# Minibinder substitutions against a bacterial RiboL-PSP-HEPN domain-containing protein

Target sequence: MEEQISHYMLRMGKFEFFLVSMDINLAHVNGANQAIMGVNWTRFAQLVEHYYPFAQFDFDRPPIRMFKETAPQFLVKSDHGGLKWDSDDVVIDSWDRLFTRSFAQLRNNIAHGNKALMPAAFTYERTGQFIAAGHALMDFVGQAIFNRGDWDGPIAFS

Starting binder, 82 residues: GLRELLDDQVNKIFYRQLSKFLQYSAETGEGDESTFRSFISIGFEITRLFIEEVAERDGDVTEEEFDELAEKLTKKVEEDYN

This is the structural model for those sequences.
Amino acid sequence: MEEQISHYMLRMGKFEFFLVSMDINLAHVNGANQAIMGVNWTRFAQLVEHYYPFAQFDFDRPPIRMFKETAPQFLVKSDHGGLKWDSDDVVIDSWDRLFTRSFAQLRNNIAHGNKALMPAAFTYERTGQFIAAGHALMDFVGQAIFNRGDWDGPIAFS
Amino acid sequence: GLRELLDDQVNKIFYRQLSKFLQYSAETGEGDESTFRSFISIGFEITRLFIEEVAERDGDVTEEEFDELAEKLTKKVEEDYN
């Protein structure tokens, strides 16, 4: 599991770097110092919607249905001290919600290192299922939106 | 709420490290896969320690304290890595 998480986090980092490298308009940029502050997932969702309307998309090819049907949990205060995992009944009915409420939340959750602090609110099996869907989504975007099967290749500046 | 503050800070930590990698690459001309992995790994370690500290404080952390804590942990992890 730790190796799966580390591999996912590295690929996710490459993916977000890839997106902002392909089009700076897909980035939130700090106006004062030009630092990249994140992917503009809403603007990226508009790009994806243009090529692949959500209402007509086959979520089994690529196998990403889990992001549509189940938003990842999130941390909140516990009434008994510490933090706990919680969920809401958000309906994922657009690429915007899929990226902002599901896909991006997975990156943040995995960075938490959920085994270090919390009572198990997730199973490792469920985390593994989200990770598989995340890889599939990244590969789909690289190939289908940008025609770049090599999007996750070695980073080099020569 | 706490959820939004946590998500925002995790994102800030991640992108601060990505920006440092890009700056390193531009300044030295020597950015590569190994260096990229190092900056990303530092970001994930900072995030892990940050979430642990927020949990130890029962989520009773102001937005200003969020920024201060993230900065402190960034310095600590970067010093330990070097």
């Amino acid at each position: 599991m730790e190796e799966q998480i580390s591999h996912y986090m590295l690929r996710m980092g490459k993916f977000e770097f890839f997106l902002v490298s392909m089009d700076i308009n897909l980035a939130h940029v700090n106006g004062a110092n030009q630092a990249i502050m994140g992917v503009n997932w809403t603007r990226f969702a508009q790009l994806v919607e243009h090529y692949y309307p959500f209402a007509q998309f086959d979520f089994d090819r690529p196998p990403i249905r889990m992001f549509k049907e189940t938003a990842p949990q999130f941390l909140v205060k516990s009434d008994h001290g510490g933090l706990k995992w919680d969920s809401d009944d958000v309906v994922i009915d657009s690429w915007d919600r899929l990226f902002t409420r599901s896909f991006a939340q997975l990156r943040n959750n995995i960075a938490h290192g959920n085994k270090a602090l919390m009572p198990a609110a997730f199973t490792y099996e469920r985390t593994g299922q989200f990770i598989a869907a995340g890889h599939a989504l990244m590969d789909f975007v690289g190939q289908a939106i940008f025609n770049r099967g090599d999007w996750d290749g070695p980073i080099a500046f020569s | 709420g706490l959820r939004e503050l946590l998500d925002d800070q995790v994102n800030k930590i991640f992108y601060r490290q990505l920006s440092k990698f890009l700056q390193y690459s531009a300044e030295t001309g020597e950015g590569d896969e190994s260096t990229f992995r190092s900056f990303i790994s530092i970001g994930f370690e900072i995030t892990r320690l940050f979430i642990e500290e927020v949990a130890e404080r029962d989520g009773d952390v102001t937005e200003e304290e969020f920024d201060e804590l993230a900065e402190k942990l960034t310095k600590k992890v970067e010093e330990d890595y070097n």

The site was largely helical, with strands and loops at its edges. Binder helix 1 ran from target F74–K77, past Q105, R107 and N108, to E16 and F17. Helix 2 covered target M9–K14, A111, H112 and L117, and its beginning met the target's C-terminal loop at I155. All structures and outcomes here were computed, and no affinity was measured.

Each variant was built on the best design so far, called the baseline, and compared with it.

## F36P

Binder F36, in helix 2, lay against target L10, G13, K14 and I155. With proline there, the design ranked far lower. No reliable complex emerged, probably because proline both removes a broad hydrophobic surface and interrupts helical hydrogen bonding.

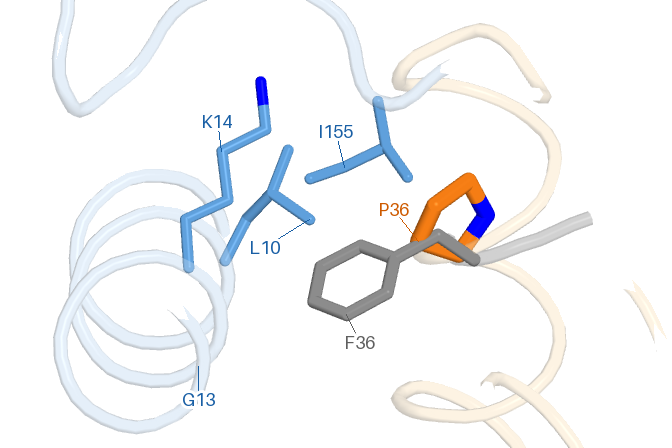
F36P laid onto the earlier pose near target L10, G13, K14 and I155, with the old side chain gray, the new one orange and target residues blue. Each close-up shows one of several predicted models, with close polar atoms joined by dashes; the text goes by what most predictions agree on, which may be fewer bonds.

## R3Y/A55E

Binder R3 touched target F74, formed a salt bridge with D88 and hydrogen-bonded to Q105, despite the like charge of R101 nearby. Binder A55 rested on target L83 and L117. The predicted effect was strongly negative, and the binder could not be placed with confidence. Losing the salt bridge or pushing a carboxylate between leucines could each be responsible.

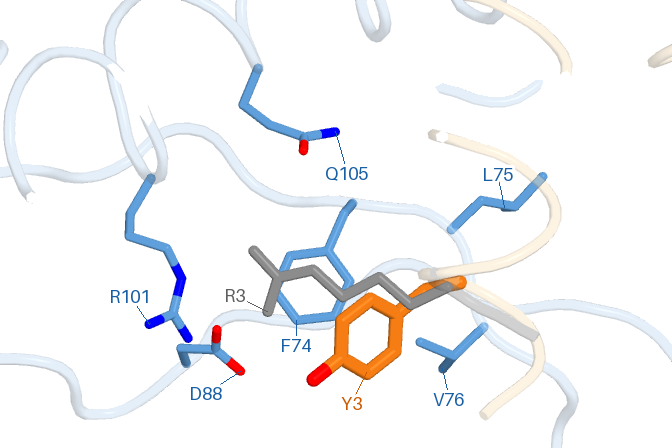
R3Y with target F74, D88, R101 and Q105.

## D7W

Binder D7, in helix 1, hydrogen-bonded to target Q105. The modelled interaction got much weaker with tryptophan. The ring reached target A104, Q105 and N108, but the hydrogen bond disappeared, as did those from binder R3 to Q105 and binder N11 to the target M37 backbone. Bulk at this polar spot may have disturbed the seating of the helix.

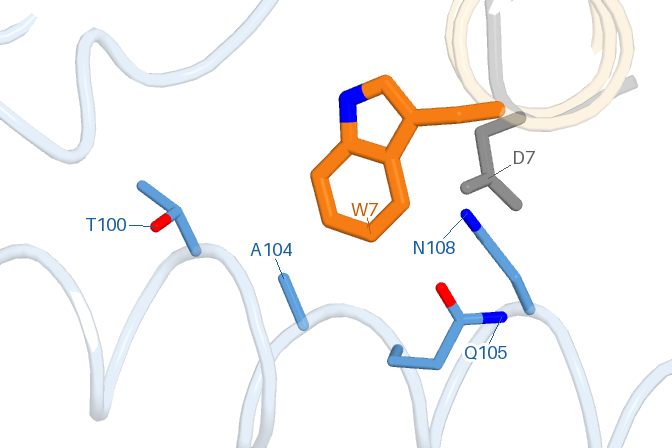
D7W with target A104, Q105 and N108.

## N11P/F36L

Binder N11 hydrogen-bonded to target R107 and the M37 backbone, while binder F36 covered target L10, G13, K14 and I155. This pair was predicted to be very harmful and left the pose uncertain. Proline within helix 1 is a likely cause, so the variant said little about leucine at 36.

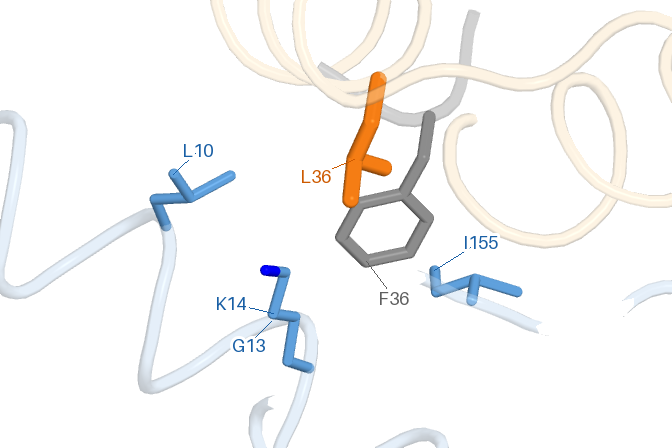
F36L with target L10, G13, K14 and I155.

## T47S/I51M

In helix 2, binder T47 touched target A111 and binder I51 touched H112. The variant ranked higher and became the baseline. S47 stayed against A111, while M51 reached target L117 as well as H112. Helix 1 contacts shifted too: binder L6 gained target H112, D7 switched its hydrogen bond from target Q105 to N108, and V10 moved from target N108 to R107. Replacing β-branched side chains with a smaller one and a flexible one may have eased the fit, though neither substitution can be credited alone.

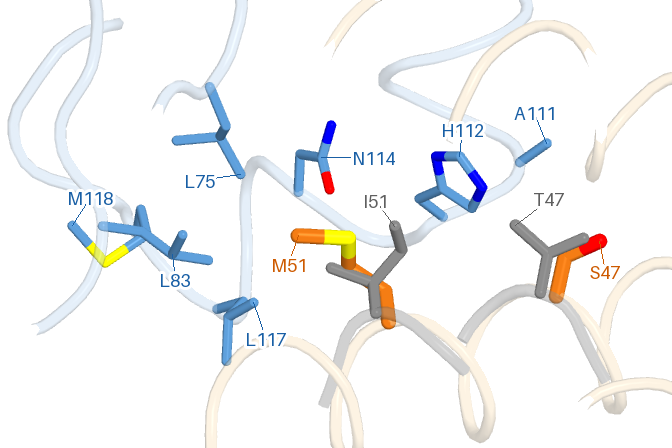
T47S and I51M with target L75, A111, H112 and L117.

## F14L on the T47S/I51M baseline

Binder F14 sat against target G13 and E16. Leucine was predicted to be harmless, with no clear gain, and was not kept. It touched target R107 instead, and binder V10 lost target A111. A smaller hydrophobic group apparently sufficed in this setting.

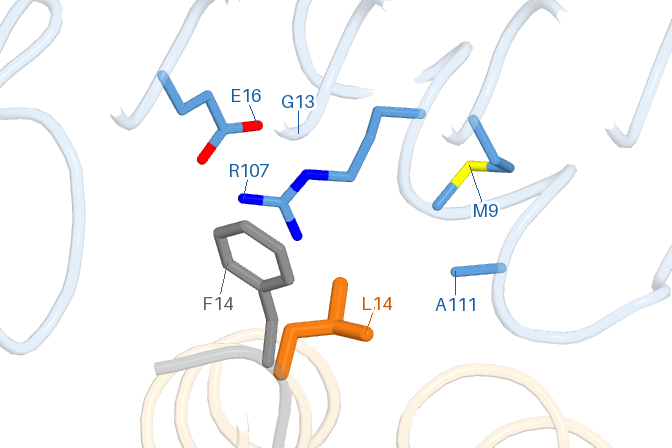
F14L with target G13, E16, R107 and A111.

## E33Y/M51L

Binder E33 formed a salt bridge with target K14, touched P154 and hydrogen-bonded to the I155 backbone. Binder M51 contacted target H112 and L117. Together the substitutions were predicted to weaken binding greatly. L51 retained those neighbors and added target L75, whereas Y33 touched only target L10. The lost attachment to K14 and the C-terminal loop seems the likelier explanation, although it was not isolated.

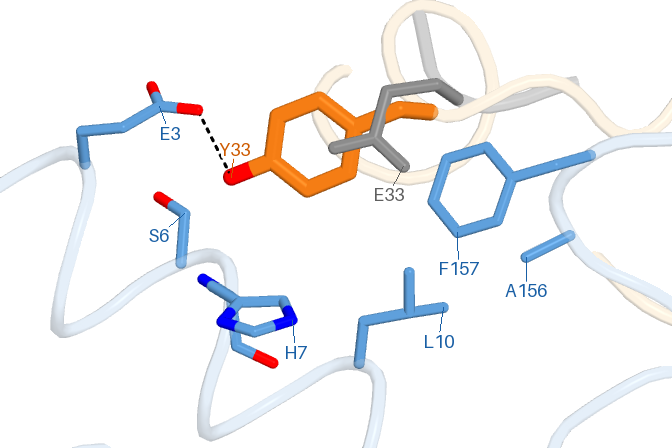
E33Y with target S6, L10, A156 and F157, the old binder laid onto the new pose.

## E33D/R37I

Binder E33 linked target K14 to the loop at P154 and I155, and binder R37 lay along target L10. The design ranked lower. Yet D33 kept the salt bridge and loop interactions, I37 still touched L10, and binder F44 gained target I110. The contacts did not explain the decline.

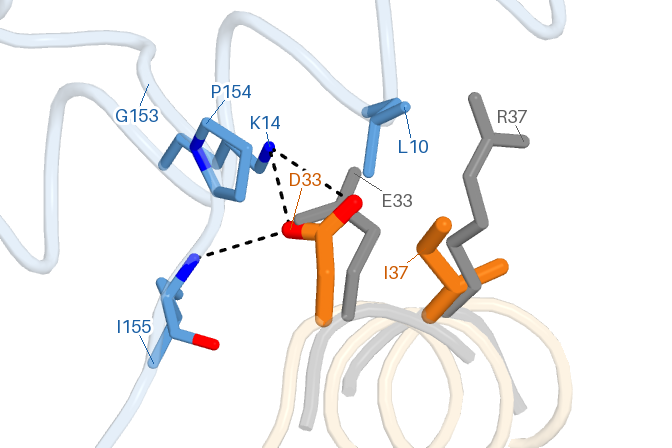
E33D and R37I with target L10, K14, P154 and I155.

## D7E

Binder D7 now hydrogen-bonded to target N108. Glutamate was predicted to strengthen binding, and T47S/I51M/D7E became the baseline. E7 kept the hydrogen bond and also nestled against N108. Its extra methylene probably improved reach and packing while preserving the polar group that tryptophan had lacked.

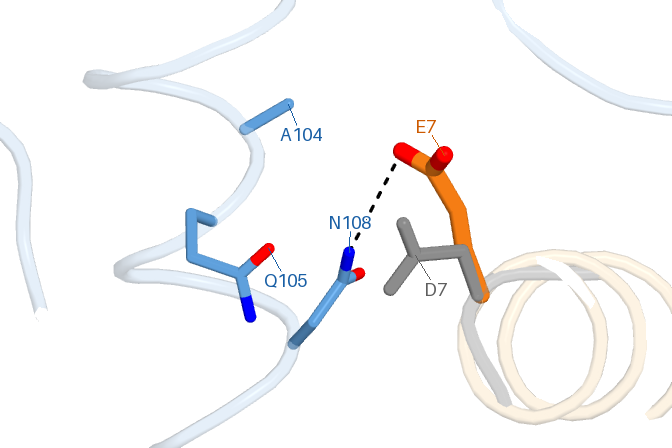
D7E with target A104, Q105 and N108.

## R3F

Binder R3 still engaged target F74, D88 and Q105, and now also hydrogen-bonded to the R101 backbone. Phenylalanine had a large negative predicted effect, with no dependable binding pose. Made alone, this substitution suggested that arginine's charge and hydrogen bonds mattered more than any aromatic contact available at F74.

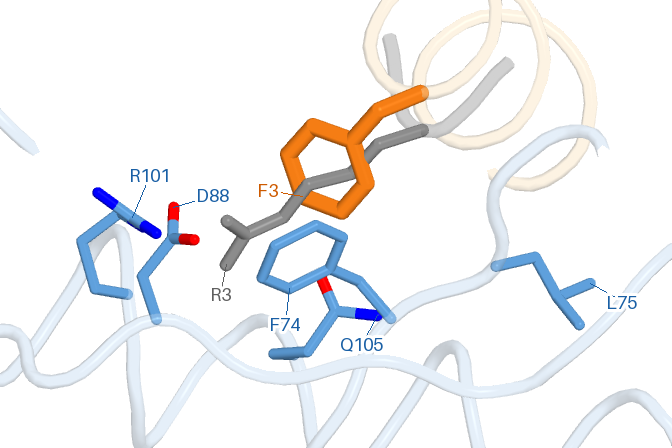
R3F with target F74, D88, R101 and Q105.

## V10F/E33A

Binder V10 was tucked against target R107, A111 and H112, and binder E33 held target K14 and the C-terminal loop. The variant ranked far below the baseline, and its placement was unresolved. Phenylalanine may have overfilled the space at 10, and alanine cannot form the salt bridge; their contributions could not be separated.

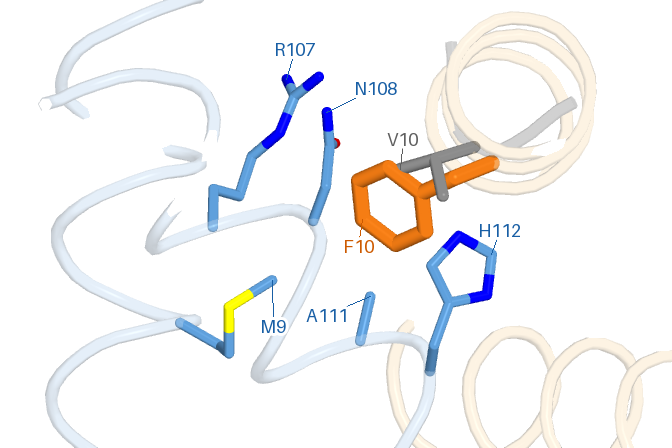
V10F with target R107, N108, A111 and H112.

## L6V

Binder L6 leaned on target H112. Valine made the modelled interaction much weaker. It still reached H112, but binder E7 lost target N108 and binder R3 lost its bond to the target R101 backbone. New hydrogen bonds to the backbone of target M37 and A111 did not compensate. The shorter, β-branched side chain may have unsettled this end of helix 1.

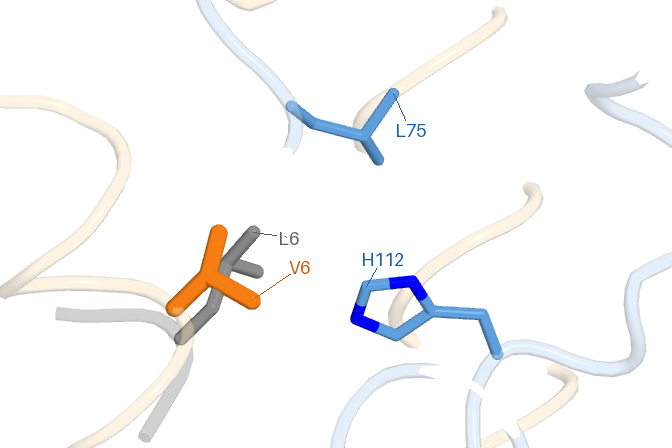
L6V with target L75 and H112.

## V10I/R37Q

Binder V10 contacted target R107, A111 and H112, and binder R37 contacted target L10. The pair was predicted to weaken binding sharply. Q37 stayed on L10, but I10 touched target N108 and A111. Binder L6 moved from target H112 to L75, binder M51 lost L75, and binder E7 lost its hydrogen bond to N108. These shifts suggest crowding at position 10, without excluding a role for R37Q.

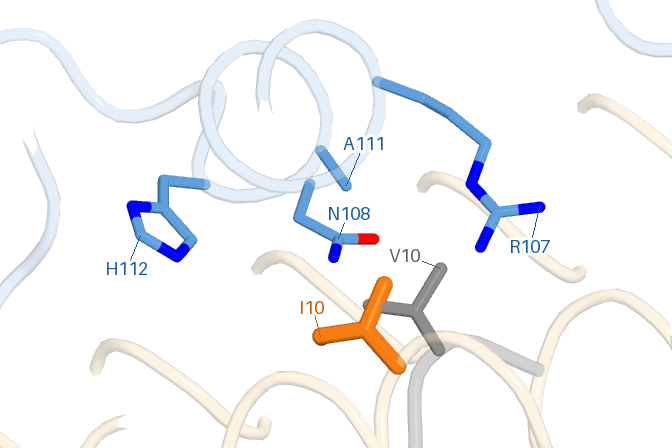
V10I with target R107, N108, A111 and H112.

## F14L on the T47S/I51M/D7E baseline

In this baseline, binder F14 touched target M9. Leucine was now predicted to be very harmful, and no trustworthy complex was obtained. The same substitution had been neutral before D7E. The ring may have mattered more in its new surroundings, but the contacts gave no firm reason for so large a difference.

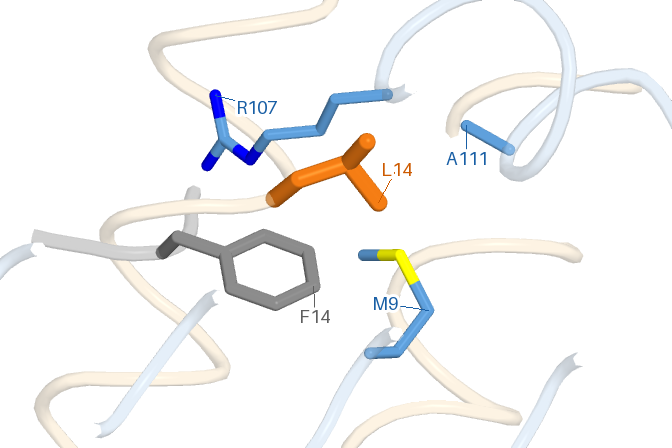
F14L with target M9, R107 and A111.

## L2I/R3L

Binder L2 touched target V76, beside the interactions of binder R3 with target F74, D88, R101 and Q105. The design ranked much lower and had no well-defined pose. As with R3F, losing arginine's polar interactions could account for this, leaving the effect of L2I unknown.

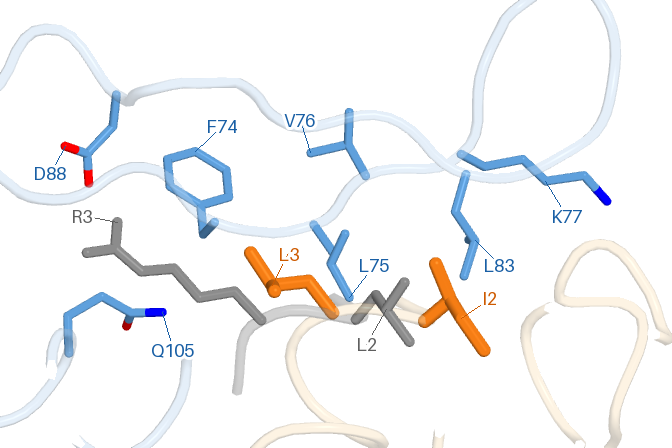
L2I and R3L with target F74, V76, D88 and Q105.

## Y15F/S47T

Binder Y15 hydrogen-bonded to target E16 and lay against it and I36–G38. Binder S47 hydrogen-bonded to the target A111 backbone. The predicted effect was negative. F15 kept much of the packing and reached target V20, and T47 touched A111 and H112, but both hydrogen bonds were gone. Either loss may have outweighed the added nonpolar contact.

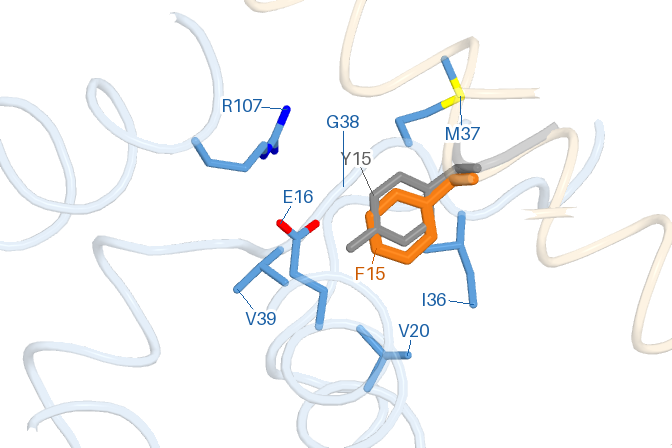
Y15F with target E16, V20, I36, M37 and G38.

## S47Y

Binder S47 sat close enough to target A111 to hydrogen-bond to its backbone. With tyrosine, the variant ranked far lower. It could not be docked convincingly, probably because a large ring has no room where the helices approach so closely.

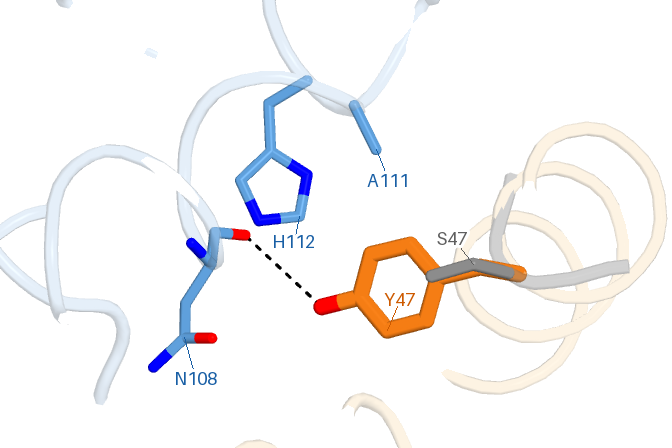
S47Y with target N108, A111 and H112.

## D60W

Binder D60, in the loop after helix 2, formed a salt bridge with target K77. Tryptophan was predicted to weaken binding severely, and the pose became unreliable. The lost charge pair may be responsible, as may disruption of the loop by a bulky residue.

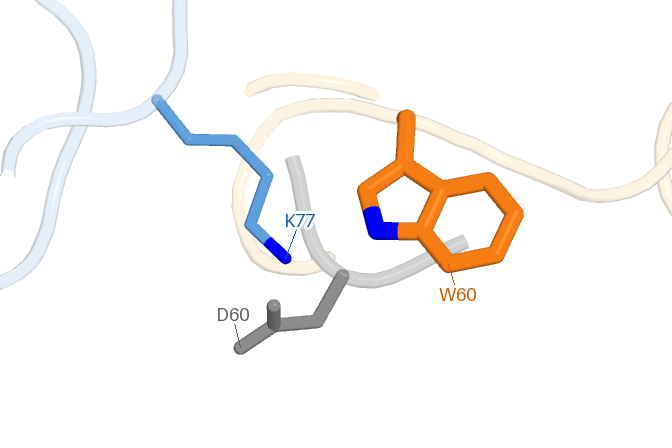
D60W laid onto the earlier pose beside target K77.

## Overall best design

The best design carried D7E/T47S/I51M. It ranked far higher than the start, and its interface was predicted with confidence.

Final sequence: GLRELLEDQVNKIFYRQLSKFLQYSAETGEGDESTFRSFISIGFEISRLFMEEVAERDGDVTEEEFDELAEKLTKKVEEDYN

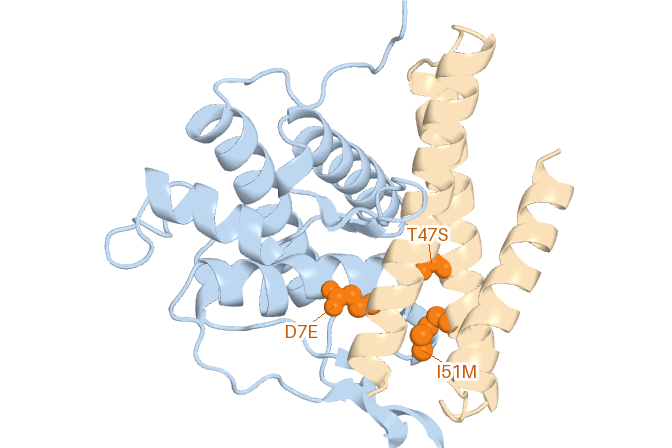
The whole final complex, with the target pale blue, the binder pale orange and the side chains that differ from the start as orange spheres.

## What the target wants from a binder

The predictions favored a closely fitted hydrophobic center bordered by polar anchors. The clearest polar preferences were binder R3, facing target D88 and Q105, and binder E7, reaching target N108. Acidic side chains at binder 33 and 60, facing target K14 and K77, also looked worth keeping, though E33 was only changed in pairs and D60 only to tryptophan.

Around target A111, H112 and L117, the favored arrangement was leucine at binder 6, valine at 10, a small serine at 47 and a flexible methionine at 51. The preferences for valine and methionine rested on paired substitutions. Binder F36 covered target L10 and I155, F14 was best retained alongside E7, and Y15 offered both a ring and a hydroxyl to target E16. Binder L18, F21, L22 and F44 supplied further hydrophobic contact but were never varied.

The predictions argued against proline in the interface helices, large rings at 7 or 47, shortening L6, and replacing the charged anchors with hydrophobic residues. Added contacts alone did not signal a better design, and a substitution tolerated on one baseline needed checking again on the next.